# Antibody variants against the CTCK domain of Slit homolog 1

A lysine on one strand of the target meets both chains of the starting antibody, lying against a phenylalanine from each and pairing with a light-chain aspartate. The target is the CTCK domain of Slit homolog 1 protein from Caenorhabditis elegans, and the binder is an Fv. Nothing here is measured: all structures and effects on binding are a model's predictions.

Target sequence: CDKQKFRRHHIENECRSVDRIKIAECNGYCGGEQNCCTAVKKKQRKVKMICKNGTTKISTVHIIRQCQCEPTKSV

Starting design: VH: EVQLVQSGAEVKKPGSSVKVSCKASGYIDDYLIIHWVRQAPGQGLEWIGEIIARLDKANYNQKFKDRATLTVDKSTSTAYMELSSLRSEDTAVYYCAREEYEDDFFIGMLIWGQGTLVTVSS VL: DIQMTQSPSSVSASVGDRVTITCKASQGIGDFLAWYQQKPGKSPKLLIYAGGNLVSGVPSRFSDSGSGTDFTLTISSLQPEDFATYFCQQQYFTPLTFGGGTKVEIK

Computed backbone of the complex, before any changes:
């Protein structure tokens, strides 16, 4: 279970971030279907967005800082 | 360490145009974003627009869309604001301001130029 | 456009006083509000930006509170250098818009 980093535009409704931003996803094996690789720590980042109508805005994006194997919810 | 230095005061006749420069000194990168804001005598602040230098893309307040032109010359690190069809109500101090970030966290218009007085009179 | 309504338009105060300035947005802006100080003949100076963050070097007597539409700038103990005009500004969505300003004057 690991944090995988990559750069992409953040997309939100009709807007996308001005620049590609560093984001992370949790990926990896957790010892079977009983456990999931999930985000357990996040950091807030405020990013500038450009929208289809030409306006800009600032959005909050939550960046994964730590991934960990957590039990899959029963039932 | 980063400063914005604007061109000097101008006196213009109605119907003419003005082009104000804003030169950035210090460290400048491709992520330069310059805002333009004006302040009429004894009045508040009014946002004219912004230019994102890396994209060569300007975004204007609708009020100024047909009269304002924002440009940047990356080789000289100089932004320009041109306002055409000037009227007496365009008399104001015109400021440029640089948008700043710290550790990828948005701050806003932190670095301001000294202002350029544009007077429009007959 | 997001209209910013600032009050009061002026405040008469003494050194040491607690000063409170309010700012109301015409629609929700989350925590994306900035506060500026401006002295006569000078450019605006950013004091506080989105999330209630103090700009480096701004004294801790400056603070803000609020989210959504209603925001407050507080100067906990007014100093001689704080006599100026203060503006709020929404940082959320263009066109960026400012409050009408509050002049803080010596009593």
């Amino acid at each position: 279970c690991d944090k995988q980093k990559f750069r992409r535009h953040h997309i939100e409704n009709e807007c996308r971030s001005v620049d590609r931003i560093k984001i992370a996803e949790c990926n990896g094996y957790c010892g079977g279907e009983q456990n999931c690789c999930t985000a357990v720590k996040k950091k807030q980042r405020k990013v500038k967005m450009i929208c289809k109508n030409g306006t800009t805005k600032i959005s909050t994006v939550h960046i994964i800082r730590q991934c960990q194997c957590e039990p899959t919810k029963s039932v | 360490e980063v400063q914005l230095v604007q061109s000097g005061a101008e006196v213009k006749k109605p119907g003419s145009s003005v082009k104000v420069s804003c030169k950035a000194s210090g460290y400048i990168d491709d992520y330069l974003i310059i805002h333009w804001v004006r302040q009429a005598p004894g009045q508040g602040l009014e946002w004219i627009g912004e230019i994102i230098a890396r994209l060569d893309k300007a975004n204007y307040n609708q009020k100024f869309k047909d009269r304002a032109t924002l440009t940047v010359d990356k080789s000289t690190s100089t932004a320009y604001m041109e306002l055409s069809s000037l009227r007496s109500e365009d008399t104001a101090v015109y400021y440029c301001a640089r948008e700043e970030y710290e550790d990828d966290f948005f701050i806003g218009m932190l670095i301001w130029g000294q202002g350029t007085l544009v007077t429009v009179s007959s | 456009d997001i209209q910013m309504t600032q009050s009061p338009s002026s405040v008469s105060a003494s050194v040491g006083d607690r000063v409170t300035i309010t700012c109301k947005a015409s629609q929700g802006i989350g925590d994306f509000l900035a506060w500026y100080q401006q002295k006569p003949g000078k450019s605006p100076k950013l004091l506080i930006y989105a999330g209630g963050n103090l700009v480096s070097g701004v004294p801790s007597r400056f603070s803000d509170s609020g989210s959504g539409t209603d925001f407050t700038l507080t100067i906990s103990s007014l100093q001689p250098e704080d006599f100026a005009t203060y503006f709020c500004q929404q940082q959320y969505f263009t066109p960026l818009t400012f409050g009408g300003g509050t002049k803080v004057e010596i009593k």

That lysine is target K46. Numbering is sequential along each chain; binder residues are marked heavy or light, and unmarked residues are the target's. Each step mutates the parent, the best design so far, and is compared with it.

## The surface around target K46 and I58

Step 1, heavy F106Y with light Y92L, scores level with the parent and is not kept. The tyrosine rests against target K46 and I58 as the phenylalanine does. Light position 92 retains its hydrogen bond to I58, which runs between backbones and needs no particular side chain.

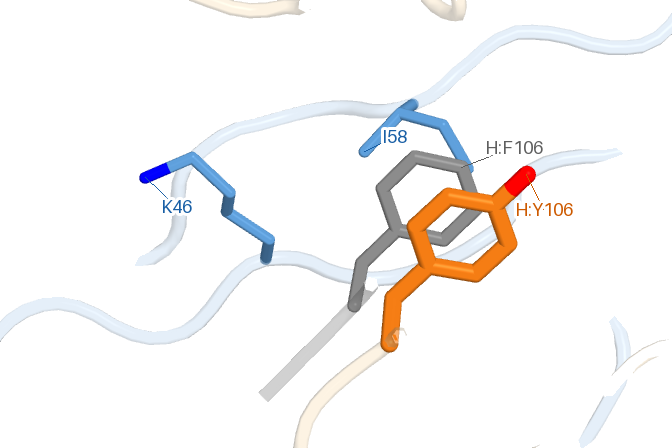
Heavy F106Y beside target K46 and I58, with the old side chain gray, the new one orange and target residues blue. Dashes in these pictures mark polar contacts in a single prediction; the description keeps to bonds found in a majority of the models.

In step 2, light D31T is predicted to impair binding. The aspartate forms a salt bridge with target K46, which neutral threonine cannot do. Lost charge pairing is the likely cause, although the variant cannot be placed reliably on the target. The aspartate stays.

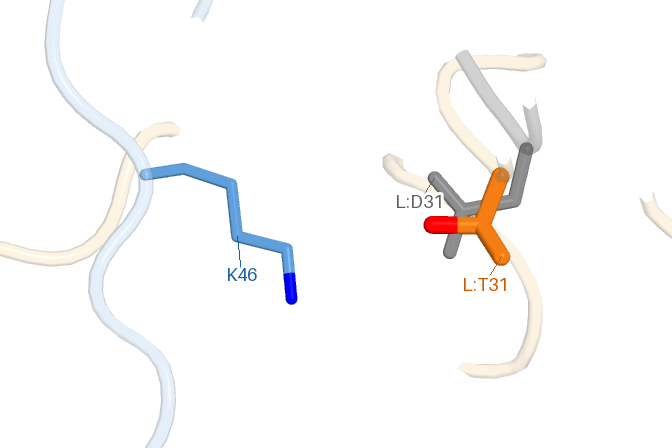
Light D31T beside target K46.

## The heavy-chain loops and light CDR1

Step 3, heavy I52M/R54Y, leaves predicted binding about the same and is set aside. Heavy position 52 shifts its contact from target V18 to I50 and T56. The tyrosine gives up arginine's salt bridge to D19, but keeps the hydrogen bond to the V18 backbone and also leans on that residue. These exchanges may offset one another.

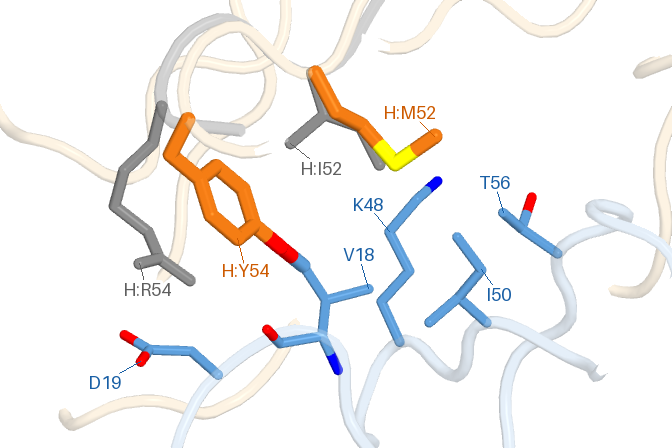
Heavy I52M/R54Y with target V18, D19, K48, I50 and T56.

Heavy Y101M/D103G, step 4, ties with the parent, which is retained. The tyrosine only grazes target K46 and K48, and neither the aspartate nor the replacements hold a steady contact, so there is probably little to lose.

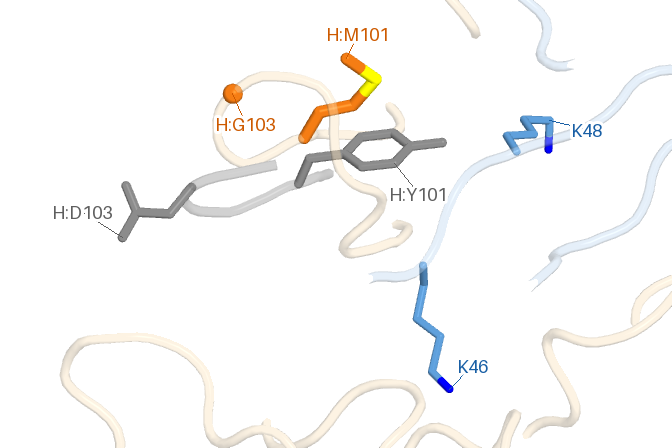
Heavy Y101M/D103G near target K46 and K48.

Step 5 combines heavy K57V with light F32W and is inferior by the score. In the parent, heavy K57 touches target I50, and light F32 lies against K46, I58 and S59. The variant has no dependable modelled pose, and this step cannot apportion the loss. Both mutations are dropped.

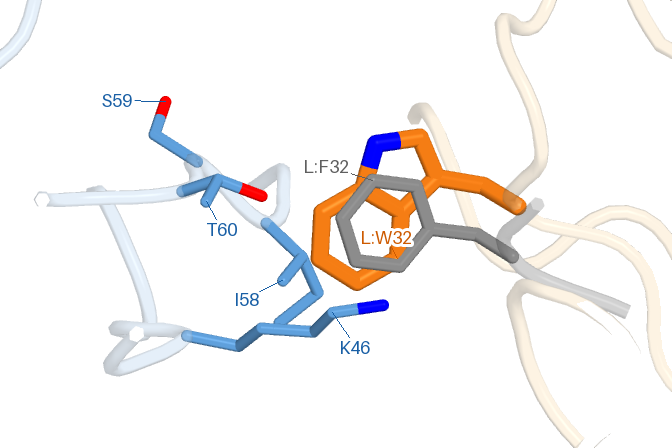
Light F32W with target K46, I58, S59 and T60.

Step 6, heavy Y101G, scores on a par with the parent and is not carried forward. Removing the ring ends its marginal contact with target K46 and K48, while heavy D104 gains a salt bridge to R7. As in step 4, the tyrosine appears dispensable in this parent.

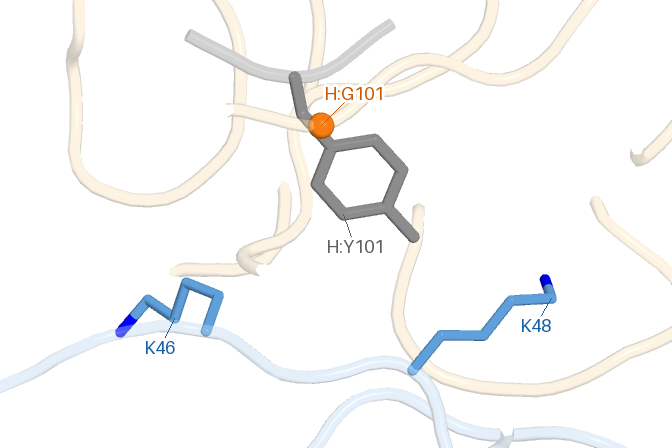
Heavy Y101G near target K46 and K48.

## Where heavy and light chains meet the target strands

Step 7, heavy F106Y with light Y92E, scores far above the parent and replaces it. Heavy Y106 still covers target K46 and I58, and both it and heavy D104 gain main-chain hydrogen bonds with K46. The heavy D103 backbone also bonds to R45, while light E92 keeps the backbone link to I58.

Only light position 92 distinguishes this variant from step 1, so glutamate outperforms leucine alongside heavy Y106. Its own contacts do not explain why, though the closer engagement of heavy CDR3 may contribute. Whether the gain needs heavy Y106 is untested.

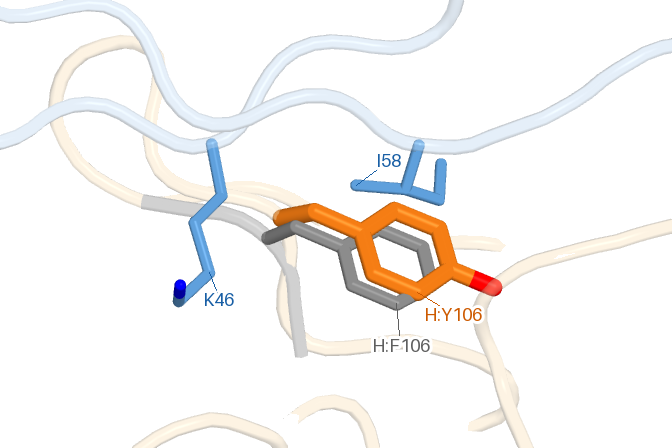
Heavy F106Y with target K46 and I58.

Light F32W alone, step 8, is predicted to impair binding severely and is rejected. The phenylalanine fits against target K46, I58 and S59, whereas the tryptophan variant yields no trustworthy pose. The larger ring may not fit here, which could also account for step 5.

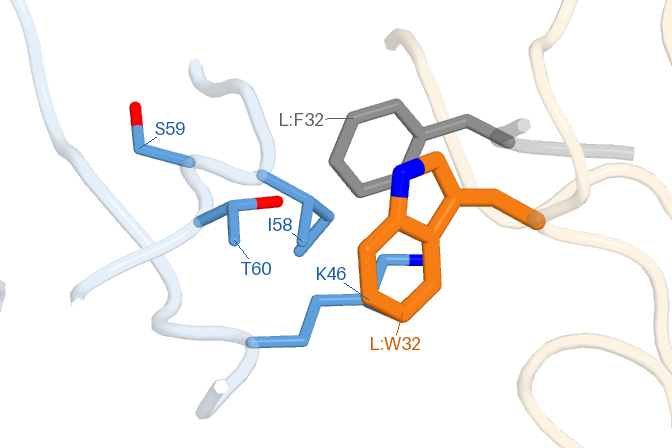
Light F32W beside target K46, I58, S59 and T60.

Step 9, light F32L, is predicted to improve binding and gives the new parent. Leucine preserves contact with target K46 and I58 but not S59, and heavy D104 loses its backbone bond to K46. Together with step 8, this suggests a confined space that suits a smaller side chain.

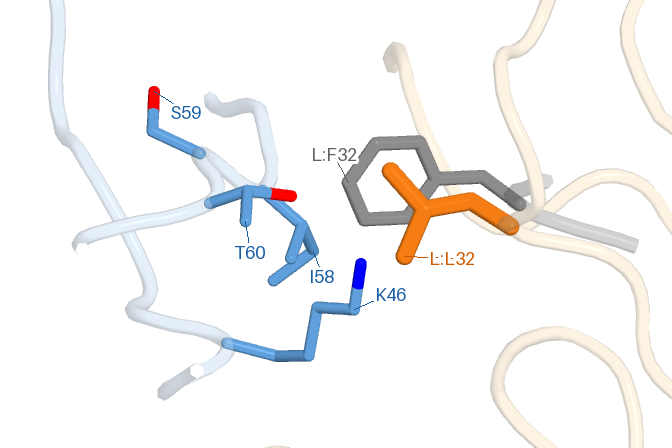
Light F32L beside target K46, I58, S59 and T60.

## Light CDR3 and the target loop at D19

Step 10, heavy Y31R with light L32T/E92Y/T94I, is superior by the score, and all four mutations are carried forward. Heavy R31 turns a packing contact with target D19 into a salt bridge, matching an acidic spot in a largely basic site. Light T32 touches K46 but no longer I58, and light Y92 maintains the backbone bond to I58. Light I94 keeps the main-chain pairing with T56, trading threonine's other contacts there for packing against T55.

Elsewhere, heavy E102 gains a salt bridge to R45 and heavy K57 and N59 reach G54, while heavy I52 leaves V18 and some heavy CDR3 contacts lapse. No single mutation can be credited.

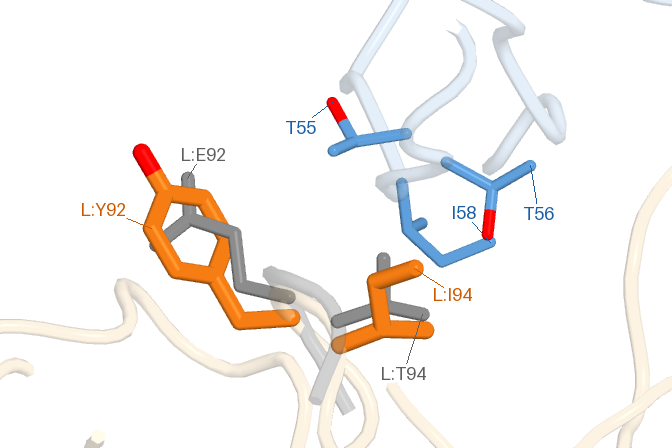
Light E92Y/T94I with target T55, T56 and I58.

Step 11, heavy L55F/Y101D with light T32S/I94L, scores far below the parent and is discarded. Heavy F55 makes fuller contact with target I50, but heavy D101 exchanges the tyrosine's packing on K48 for a negative charge close to D19. Light S32 and light L94 merely brush K46 and T56, respectively, and the light-chain backbone bonds to T56 and I58 disappear. Charge repulsion and a loosened light CDR3 are plausible causes that this step cannot separate.

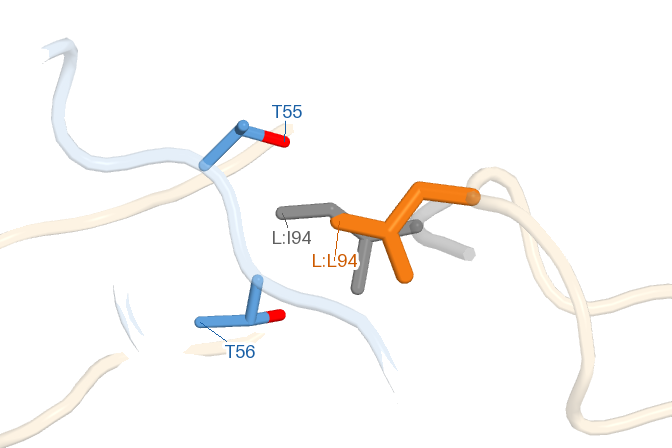
Light I94L with target T55 and T56.

In step 12, heavy R54Y with light Y92G has no clear predicted effect, so the parent stands. The new tyrosine lies against target V18 and D19 and hydrogen-bonds to D19, perhaps compensating for the lost salt bridge. Even glycine sustains the backbone bond to I58, although light I94 loses its bond to T56.

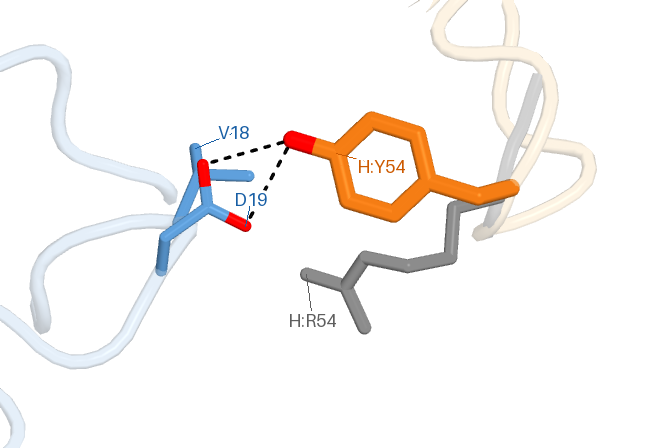
Heavy R54Y beside target V18 and D19.

## The strand segments at target Q44 to V47 and T55 to I58

Light G51D, step 13, scores about even with the parent and is not adopted. Where glycine scarcely reaches target K46, aspartate contacts and hydrogen-bonds to Q44, and light D31 bonds to Q44 too. Loss of the heavy E102 salt bridge to R45 may cancel these additions.

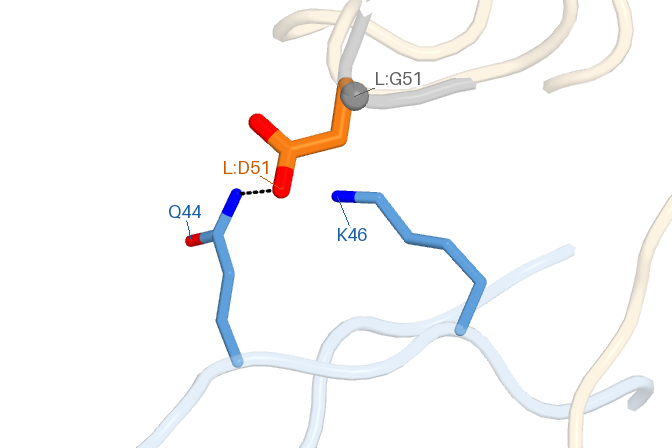
Light G51D with target Q44 and K46.

Step 14, light Y92L, is equivalent by the score, leaving the parent in place. The backbone bond to target I58 again survives a change of side chain, while that between light I94 and T56 is lost without evident cost.

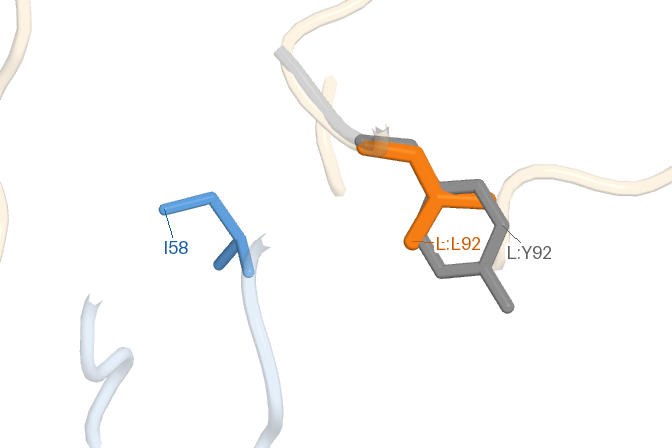
Light Y92L beside target I58.

Step 15, heavy F105S with light F93I, is predicted neither to improve nor to impair binding and is not kept. Serine gives up the ring's packing against target R45, V47 and I63, while isoleucine holds K57 and adds T55. Heavy D103 gains salt bridges to K22 and R45 as heavy E102 loses its own, so new charge pairing may make up for the lost packing.

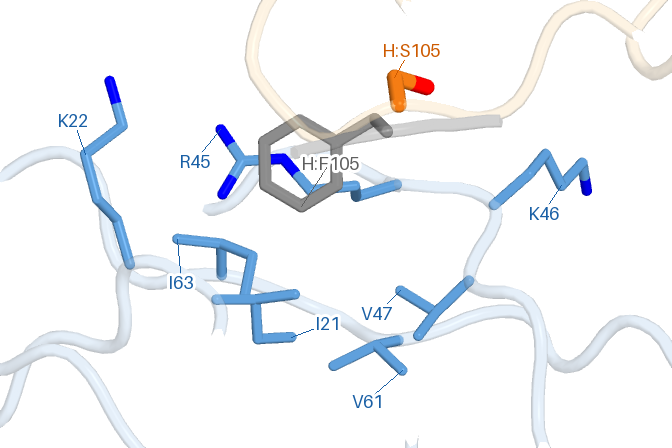
Heavy F105S with target I21, K22, R45, K46, V47, V61 and I63.

## The interface as a whole

The best design is that of step 10. It differs from the start by heavy Y31R/F106Y and light F32T/T94I, scores far above it, and has a confidently predicted interface.

Final design: VH: EVQLVQSGAEVKKPGSSVKVSCKASGYIDDRLIIHWVRQAPGQGLEWIGEIIARLDKANYNQKFKDRATLTVDKSTSTAYMELSSLRSEDTAVYYCAREEYEDDFYIGMLIWGQGTLVTVSS VL: DIQMTQSPSSVSASVGDRVTITCKASQGIGDTLAWYQQKPGKSPKLLIYAGGNLVSGVPSRFSDSGSGTDFTLTISSLQPEDFATYFCQQQYFIPLTFGGGTKVEIK

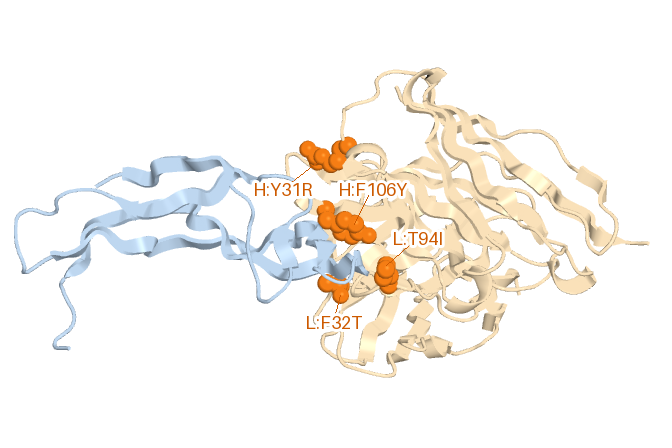
The final complex, with the target pale blue, the binder pale orange and side chains that differ from the start as orange spheres.

The predictions favor a binder that complements the target's charges. Acidic light D31 faces K46, heavy E50 and E99 face K48, and heavy R31 and R54 meet D19. Of these, only light D31 is tested alone, and heavy position 54 also accepts tyrosine in combinations. Around K46, the favored designs have an aromatic residue at heavy position 106 and a compact one, leucine or threonine, at light position 32.

Backbone pairing joins heavy position 106 to K46 and light positions 92 and 94 to I58 and T56. Light position 92 accepts varied side chains, with effects that depend on context, while the favored designs carry β-branched threonine or isoleucine at light position 94. The predictions argue against tryptophan at light position 32 and against neutralizing light D31. Less certainly, they also disfavor placing an acid near target D19 or loosening light CDR3 from its partner strand.